An arginine on a strand of the cupin from Caballeronia glathei marked the site studied here, beside a glycine-containing loop and a group of hydrophobic side chains. The binder was a nanobody, numbered sequentially along its chain, as was the target. Nothing below rests on a binding measurement; every structure and every effect was predicted.

Target sequence: MQPFIVTPDEGEAVRPFGIDMRIMLTAEQTGGALAAVYAKHEPGQGPIDHVHFEQEEYFLVLEGTYEITVGDVTREVGRGALCFIPRGVVHAFRNVGTETAAMLDWSIPGGQDRYFRTIHELGAGGGFDADTIVELSRQHDTAFPAKEARE

Starting nanobody: QVQLVESGGGSVQAGGSLRLSCAASGSLLFFSAMAWFRQAPGKGREGVAVIERTPEYADAVKGRFTISQDNAKNTLYLQMNSLKPEDTAMYYCAAVSMGKRPLDVFDPADYQYWGQGTQVTVSS

A model of the two together, with the target as the first chain:
């Protein structure tokens, strides 16, 4: 593995789910050990509840204010907050401020770099299809639990 | 492309019930939130019921209306009981994609996808 220093401007630009991201560290570069992205979120942006079973995930808030839910805990946090997402723990977040927010998002082992690139390419091809996104997400260790419903 | 199609509207006497349906062209899992809004003649759109993680309701309908979804059928529902003449409106299904979550769940400006609406008329 080769050492390097990278800034967000040097990361590969992708826009999965409409989120501006820079892939900062790839699974290939780390021999599969981890992957890391720098992500910017406009007000209201963030993922729905989702879960990983083979990956641990980490968020470091770099700018702005996020509401972050990890399992049953929800907190509003700002710059410097670190979130640890163990395997099997449902999580979500969103920018609840009025300005662009940013975070470093990394996972162990690596693979989210390929996931985000695949979702980015699907959107660029104009092929938004909910069933396709669910299947691609499952192929990248990402599942979406059912929302609470009354039927 | 995402499509939402409402059905189940109609005329009913006060005290009656109706069940609205909103059929989506794909899986509901990809909406961070789905909601029912309504618009009476000469009024703006107002939020009625929303499901993001759990249901939330406008005060005017709380205890009378129930929002729910059936993920197997890709359908959102609004069960409306104890209907009143002031519930008369065009009812709209709305949704927000999974890349964004609404800051104010009852603000129509936070919703990206809309159906064409279904009319509900409640007579005295």
């Amino acid at each position: 593995m080769q050492p390097f220093i990278v800034t967000p401007d040097e990361g590969e630009a992708v826009r999965p789910f409409g989120i501006d991201m820079r892939i900062m560290l790839t699974a290939e570069q780390t021999g599969g050990a981890l992957a890391a992205v720098y992500a910017k979120h406009e007000p209201g942006q963030g993922p729905i509840d989702h879960v990983h079973f083979e990956q641990e995930e980490y968020f470091l808030v770099l700018e702005g204010t996020y509401e972050i839910t990890v399992g049953d805990v929800t907190r509003e946090v700002g710059r410097g907050a670190l979130c640890f997402i163990p395997r099997g723990v449902v999580h979500a977040f969103r920018n609840v401020g009025t300005e662009t927010a940013a975070m470093l998002d990394w996972s162990i082992p690596g693979g989210q770099d390929r996931y985000f690139r695949t979702i980015h390419e699907l959107g660029a091809g104009g092929g938004f299809d909910a069933d396709t996104i669910v299947e691609l997400s499952r192929q990248h260790d990402t599942a979406f639990p059912a929302k609470e419903a009354r039927e | 492309q995402v499509q939402l199609v409402e059905s189940g509207g109609g005329s009913v006497q006060a005290g009656g019930s109706l069940r609205l349906s909103c059929a989506a062209s794909g899986s509901l899992l990809f909406f961070s939130a789905m909601a029912w809004f309504r618009q009476a003649p000469g009024k703006g759109r107002e939020g009625v019921a929303v499901i993001e993680r759990t249901p939330e309701y406008a005060d005017a309908v709380k205890g009378r209306f129930t929002i729910s979804q059936d993920n197997a059928k890709n359908t959102l529902y609004l069960q409306m009981n104890s209907l009143k003449p002031e519930d008369t409106a065009m009812y709209y299904c709305a949704a927000v994609s999974m890349g964004k979550r609404p800051l104010d769940v009852f603000d129509p400006a936070d919703y990206q996808y809309w159906g064409q609406g279904t009319q509900v008329t409640v007579s005295s």

In the starting model, the nanobody's CDR1 reached the target's Ala130 and Lys147, while Arg53 in CDR2 formed a salt bridge with the target's Asp49. CDR3 ran along the target's loop from Pro43 to Ile48 and met its Arg94. Each variant was made from, and compared with, the best design so far, called the reference.

Editing Met98 to Trp in CDR3 gave a predicted regression from the reference. The methionine had rested against the target's Phe17, Ile48 and Phe144, and with tryptophan the binder could not be placed reliably. A broad, rigid ring may have fitted poorly where a flexible chain had been accommodated.

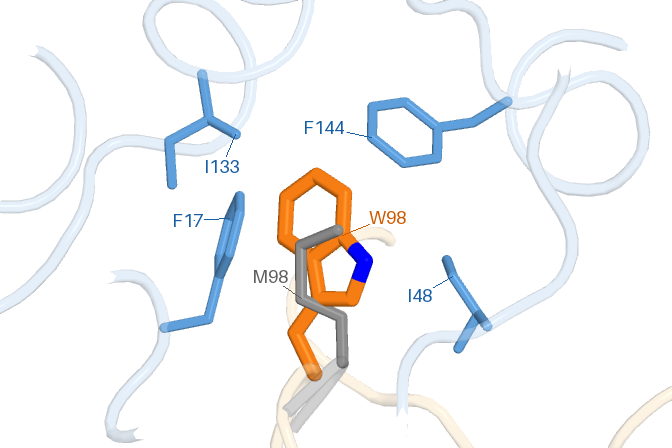
Met98 to Trp near the target's Phe17, Ile48, Ile133 and Phe144, with the old side chain gray, the new one orange and target residues blue. Dashes in these pictures mark polar contacts in a single prediction; some don't hold up in repeat predictions, and the text doesn't count them.

For the variant combining Ser32 to Pro (CDR1), Ile51 to Thr (CDR2) and Arg101 to Met (CDR3), the interface was predicted to bind worse. No dependable pose emerged. Ser32 had made a backbone hydrogen bond to the target's Lys147, Ile51 had grazed its Ala149, and Arg101 had lain against its Arg94. Proline restricts the backbone and lacks an amide hydrogen, but no single edit could be blamed.

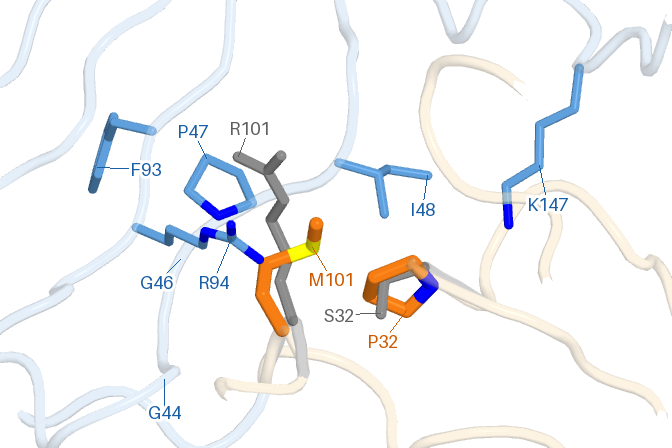
Arg101 to Met and Ser32 to Pro, with target residues including Gly44, Arg94 and Lys147.

With Arg101 to Leu alone, the predicted affinity fell. The arginine had bonded backbone to backbone with the target's Gly44 and had brought its positive charge close to the target's Arg94. Leucine removed that apparent repulsion, yet left the pose uncertain, suggesting that arginine's length or polar head was worth more than the like charges cost.

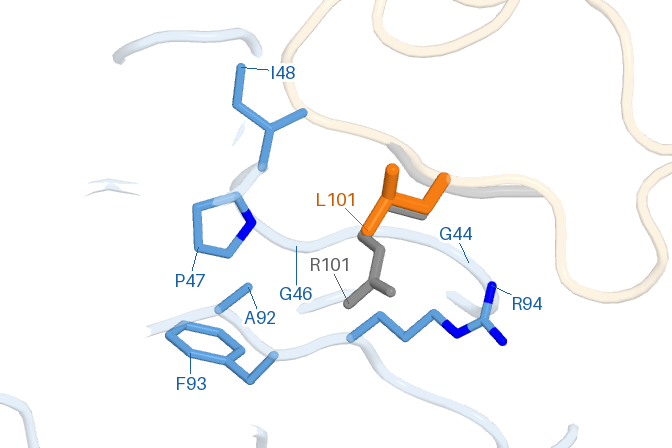
Arg101 to Leu beside the target's Gly44, Phe93 and Arg94.

For the CDR1 variant with Leu29 to Thr and Phe30 to Ile, predicted binding improved, and it became the reference. Isoleucine kept the phenylalanine's contact with the target's Ala130. Threonine, like leucine, only brushed the target's Ile48 and Phe144, though it also approached Val134. Elsewhere, the binder's Asn71 gained a hydrogen bond to the backbone of the target's Lys147. Two smaller, beta-branched residues may have seated the loop better.

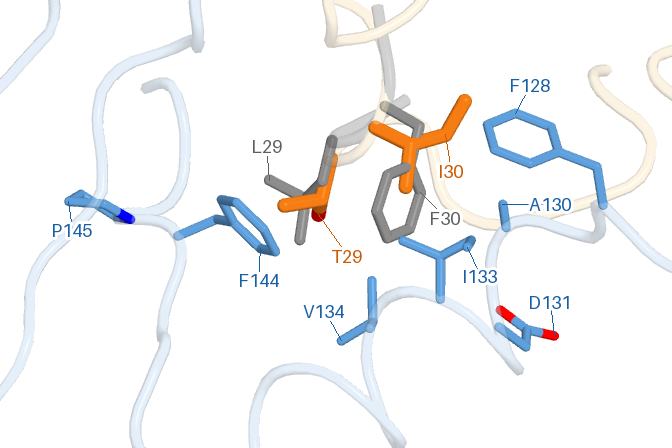
Phe30 to Ile and Leu29 to Thr among the target's Phe128, Ala130, Ile133, Val134 and Phe144.

When the binder carried Thr54 to Ser (CDR2) with Met98 to Phe and Pro102 to Gly (CDR3), its computed affinity fell sharply, and no trustworthy pose remained. Thr54 had held no stable contact, but Met98 had sat among the target's Phe17, Ile48, Ile133 and Phe144, and the backbone of Pro102 had bonded to its Arg94. Either the aromatic ring or the added flexibility of glycine could have unsettled CDR3.

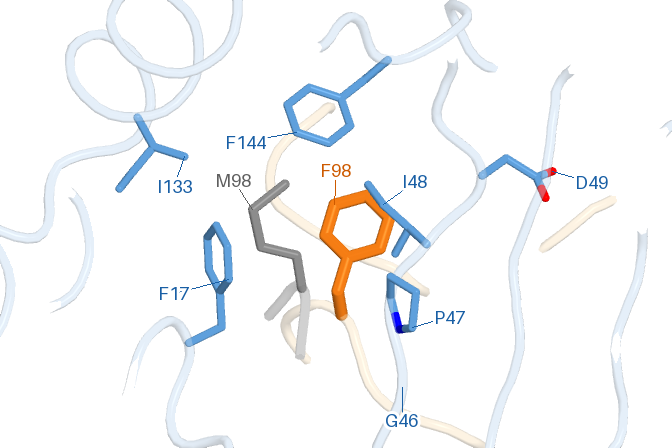
Met98 to Phe, laid onto the earlier design's pose, near the target's Phe17, Ile48, Ile133 and Phe144.

Glu52 to Asp (CDR2), Met98 to Pro and Leu103 to Met (CDR3) were together predicted to enhance binding, and all were carried forward. Aspartate stayed marginally near the target's Lys147 but no longer reached its Arg94. Proline retained only the target's Phe17, while Met103 kept the target's Gly44 and exchanged its Pro43 for Val96.

The binder's Ile30, Ser32 and Ile51 now settled against the target's Phe144, Ile48 and Lys147, respectively, although the Asn71 hydrogen bond and the contact of Lys100 with the target's Gly44 disappeared. A compact proline may have left room for CDR1 to approach, but its share of the gain was not isolated.

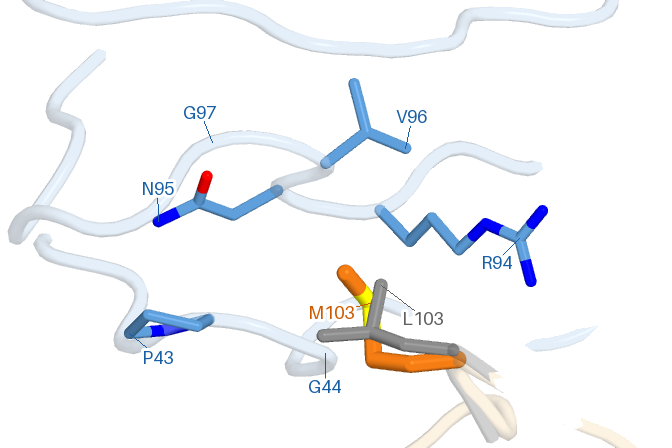
Leu103 to Met beside the target's Pro43, Gly44 and Val96.

The CDR2 edits Thr54 to Pro, Pro55 to Tyr and Tyr57 to Gln amounted to a modelled step back from the reference. Positions 54 and 57 lost their faint contacts with the target's Glu148 and Glu151. Tyr55 touched the target's Arg150 but not Ala149, whereas proline had touched both. Shifting the proline may have bent the loop away from the target's tail.

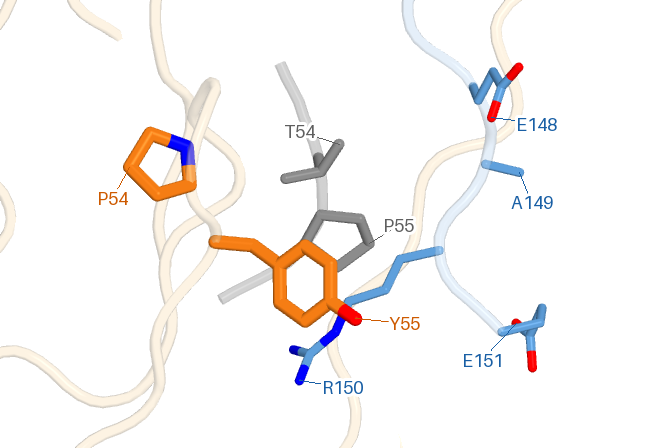
Pro55 to Tyr and Thr54 to Pro along the target's Glu148, Ala149, Arg150 and Glu151.

For the Pro98 to Tyr variant, the interface was expected to bind worse. Tyrosine extended beyond the target's Phe17 to its Ile48, Phe128 and Ile133, but the binder's Ile30 lost its own contact with Ile133. The ring seemed to compete with CDR1 for the same surface, and proline's restraint on the backbone was also given up.

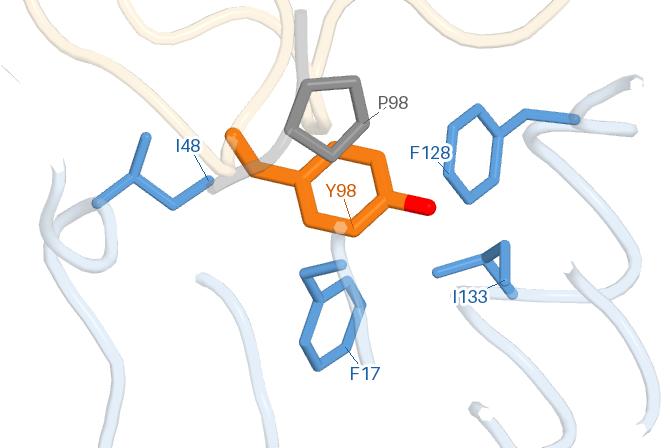
Pro98 to Tyr among the target's Phe17, Ile48, Phe128 and Ile133.

With Ser97 to Gly in CDR3, the predicted affinity rose, and this variant became the reference. Serine had made no lasting contact, and glycine came only marginally near the target's Ile48, so direct contacts did not explain the gain. Glycine may have allowed a more favorable backbone conformation just before Pro98.

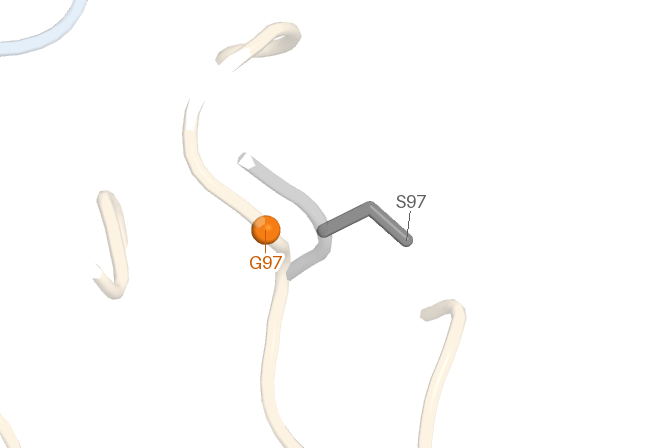
Ser97 to Gly, with no target residue close enough to be drawn.

For Gly26 to Ala (CDR1) combined with Pro98 to Tyr and Pro102 to Phe (CDR3), predicted binding deteriorated greatly. The binder's position became unresolved. In the reference, Gly26 skirted the target's Ala130 and Asp131, Pro98 met its Phe17 and Phe128, and Pro102 bonded to its Arg94. Replacing both prolines with aromatic residues plausibly loosened and crowded CDR3 at once.

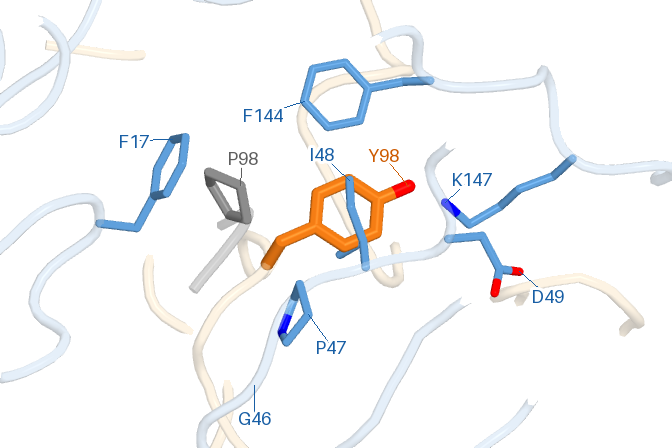
Pro98 to Tyr, laid onto the earlier design's pose, near the target's Phe17, Ile48 and Phe144.

When Ser32 to Val (CDR1), Arg53 to His (CDR2) and Pro98 to Gln (CDR3) were introduced, the expected affinity dropped steeply. Histidine gave up the arginine's salt bridge to the target's Asp49 and hydrogen bond to its Thr69, bonding instead to the target's Glu148 backbone and Arg150. Valine kept the target's Ile48 and added a backbone bond to Lys147, while glutamine put a polar group among the target's Phe17, Ile48 and Phe144.

The binder's Thr29 and Asp52 gained polar links to the target's Phe144 backbone and Lys147, but Ile51 lost its packing and Arg101 lost the salt bridge it had by then formed with the target's Glu67. The new bonds apparently could not replace the original arginine pairings.

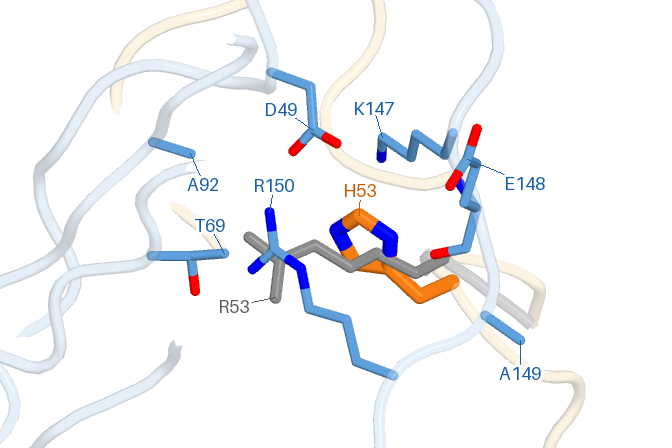
Arg53 to His with the target's Asp49, Thr69, Lys147, Glu148 and Arg150.

Ile30 to Pro (CDR1), Gly97 to Ile and Pro98 to Leu (CDR3) were predicted to reduce binding substantially. Ile30 had spanned the target's Phe128, Ala130, Ile133 and Phe144, of which proline kept only Ala130. Ile97 now met the target's Phe128, Leu98 its Phe17, Ile48 and Phe144, and Thr29 its Val134, while Ser32 left the target's Ile48. Extra bulk in CDR3 seemed a poor substitute for the packing lost from CDR1.

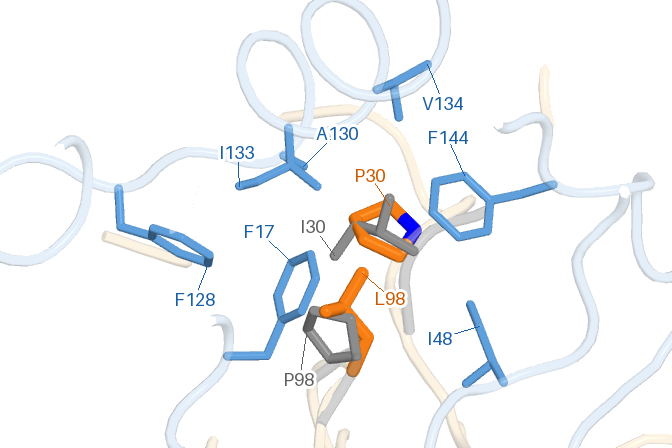
Ile30 to Pro and Pro98 to Leu among the target's Phe17, Ile48, Phe128, Ala130 and Phe144.

The CDR3 edits Arg101 to Lys and Tyr113 to Thr produced a large predicted regression. Lysine preserved the contacts with the target's Gly44 and Arg94 but not the salt bridge to its Glu67, perhaps for lack of reach. Threonine lost the tyrosine's contact with the target's Phe128, although the binder's Val2 gained one with the target's Ala130. Either loss could have been responsible.

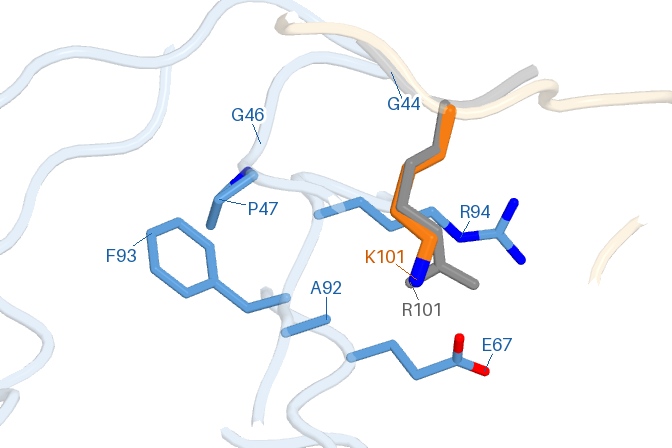
Arg101 to Lys near the target's Gly44, Glu67 and Arg94.

For the variant pairing Pro98 to Tyr with Lys100 to Arg in CDR3, the modelled interface bound worse. Arginine maintained the lysine's backbone bond to the target's Gly46, and the binder's Arg53 added packing against the target's Asp49. Tyrosine covered the target's Phe17, Pro47, Ile48 and Phe144 but not Phe128. As when it was tried alone, its wider coverage brought no predicted benefit.

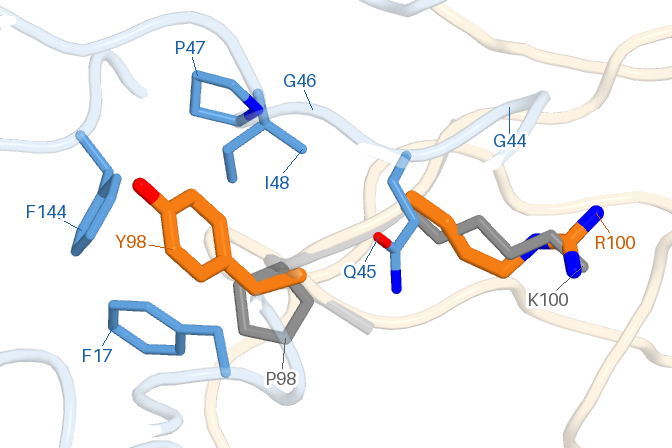
Pro98 to Tyr and Lys100 to Arg beside the target's Phe17, Gly46, Pro47, Ile48 and Phe144.

With Ile51 to Gln (CDR2) and Tyr113 to Trp (CDR3), the predicted affinity stayed about where it was, and the reference was kept. Glutamine only grazed the target's Lys147, whereas isoleucine had rested on both that residue and Ala149. Tryptophan preserved the aromatic contact with the target's Phe128, and the binder's Pro98 gained the target's Ile48. Both edits may have been tolerated, or their effects may have cancelled.

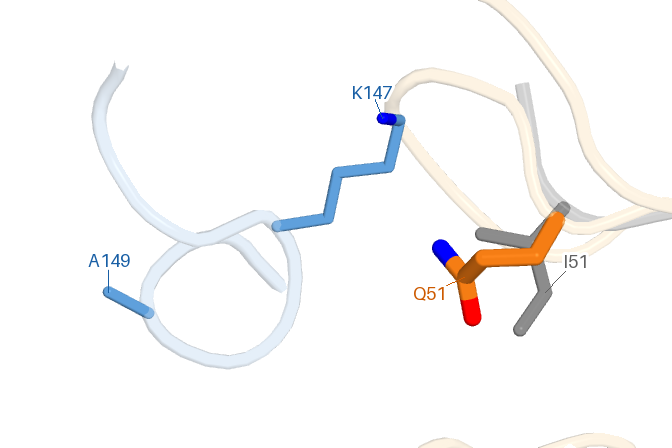
Ile51 to Gln beside the target's Lys147 and Ala149.

For the CDR3 variant with Pro98 to Tyr and Gly99 to Asn, computed binding deteriorated markedly. Tyrosine traded the target's Phe128 for Ile48, with which it also formed a backbone bond. Asparagine kept the glycine's bond to the target's Gly46, bonded to its Phe17 backbone and touched Ile19. The binder's Pro55 gained the target's Arg150, while Ile51 lost the target's Ala149. These contacts did not explain so large a decline; strain in the loop was one possibility.

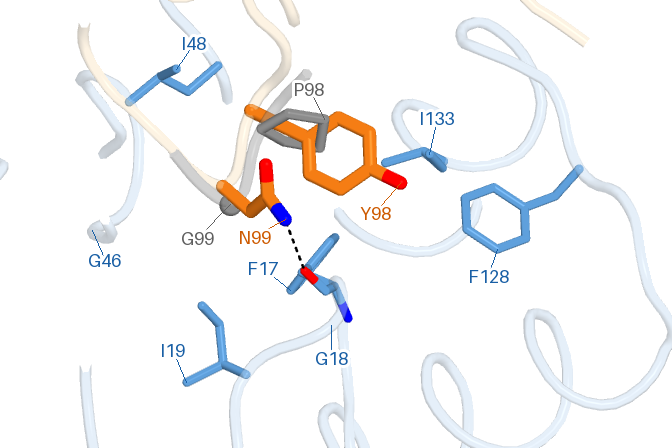
Pro98 to Tyr and Gly99 to Asn near the target's Phe17, Ile19, Gly46 and Ile48.

When the binder carried Ser27 to Asp in CDR1, its predicted affinity held roughly steady, and the edit was not adopted. The backbone hydrogen bond to the target's Asp131 survived. New packing against the target's Val134 may have been offset by placing one negative charge near another.

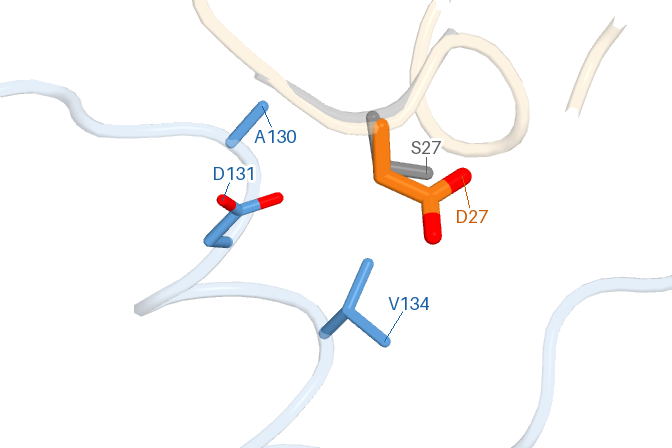
Ser27 to Asp beside the target's Ala130, Asp131 and Val134.

Pro98 to Arg and Met103 to Leu, both in CDR3, were predicted to weaken binding severely. No reliable placement was found. Proline had lain against the target's Phe17 and Phe128, and methionine against its Gly44 and Val96. Since leucine had occupied position 103 in earlier designs that did adopt a pose, a long, charged side chain facing the hydrophobic patch was the likelier cause.

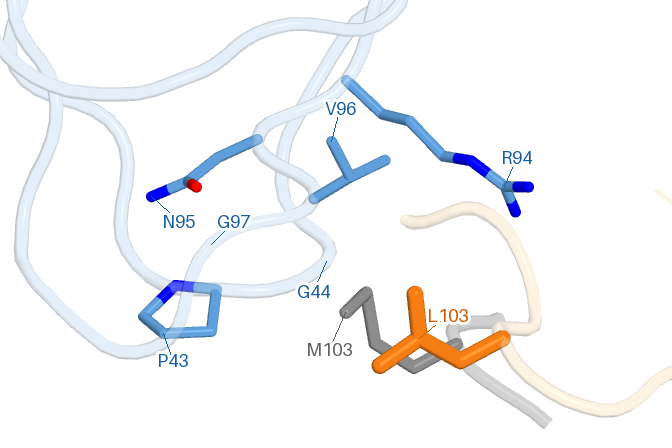
Met103 to Leu beside the target's Pro43, Gly44 and Val96.

The best design overall was the reference established by Ser97 to Gly, which also carried Leu29 to Thr, Phe30 to Ile, Glu52 to Asp, Met98 to Pro and Leu103 to Met. It was predicted to bind far better than the starting nanobody, with moderate confidence in its modelled interface.

Final nanobody: QVQLVESGGGSVQAGGSLRLSCAASGSLTIFSAMAWFRQAPGKGREGVAVIDRTPEYADAVKGRFTISQDNAKNTLYLQMNSLKPEDTAMYYCAAVGPGKRPMDVFDPADYQYWGQGTQVTVSS

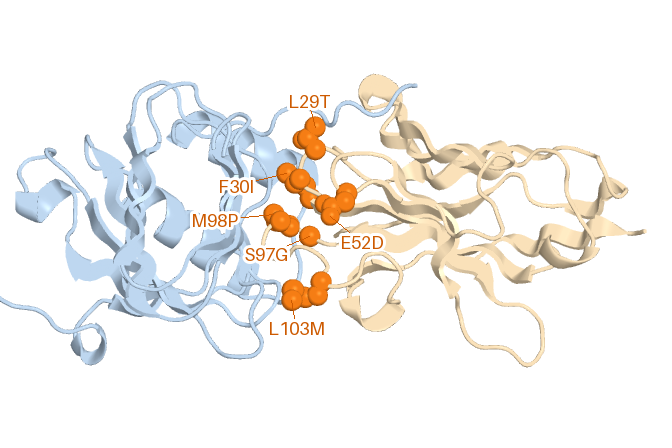
The whole final complex, with the target pale blue, the binder pale orange and side chains that differ from the start shown as orange spheres.

Taken together, the predictions favored compact residues against the target's hydrophobic patch of Phe17, Ile48, Phe128, Ile133 and Phe144. The binder's Ile30 covered much of it, flanked by Thr29, Ser32 and Pro98, with an aromatic residue at position 113 against the target's Phe128. Glycine was preferred to serine at position 97. In CDR3, Gly99, Lys100 and Arg101 made backbone bonds to the target's Gly46 and Gly44, while Pro102 bonded to its Arg94 and Met103 lay against its Val96. The favored designs also kept arginine at binder positions 53 and 101, reaching the target's Asp49 and Glu67, respectively.

The predictions argued against large aromatic residues at binder position 98 and against leucine at 101, each of which was tested alone. With less certainty, because other edits accompanied them, they also disfavored polar or charged residues at 98, any replacement tried for Arg53, Gly99 or Pro102, proline at 30, and a small residue at 113. On this target, a compact CDR3 that left room for CDR1 appeared to serve better than one that simply touched more of the surface.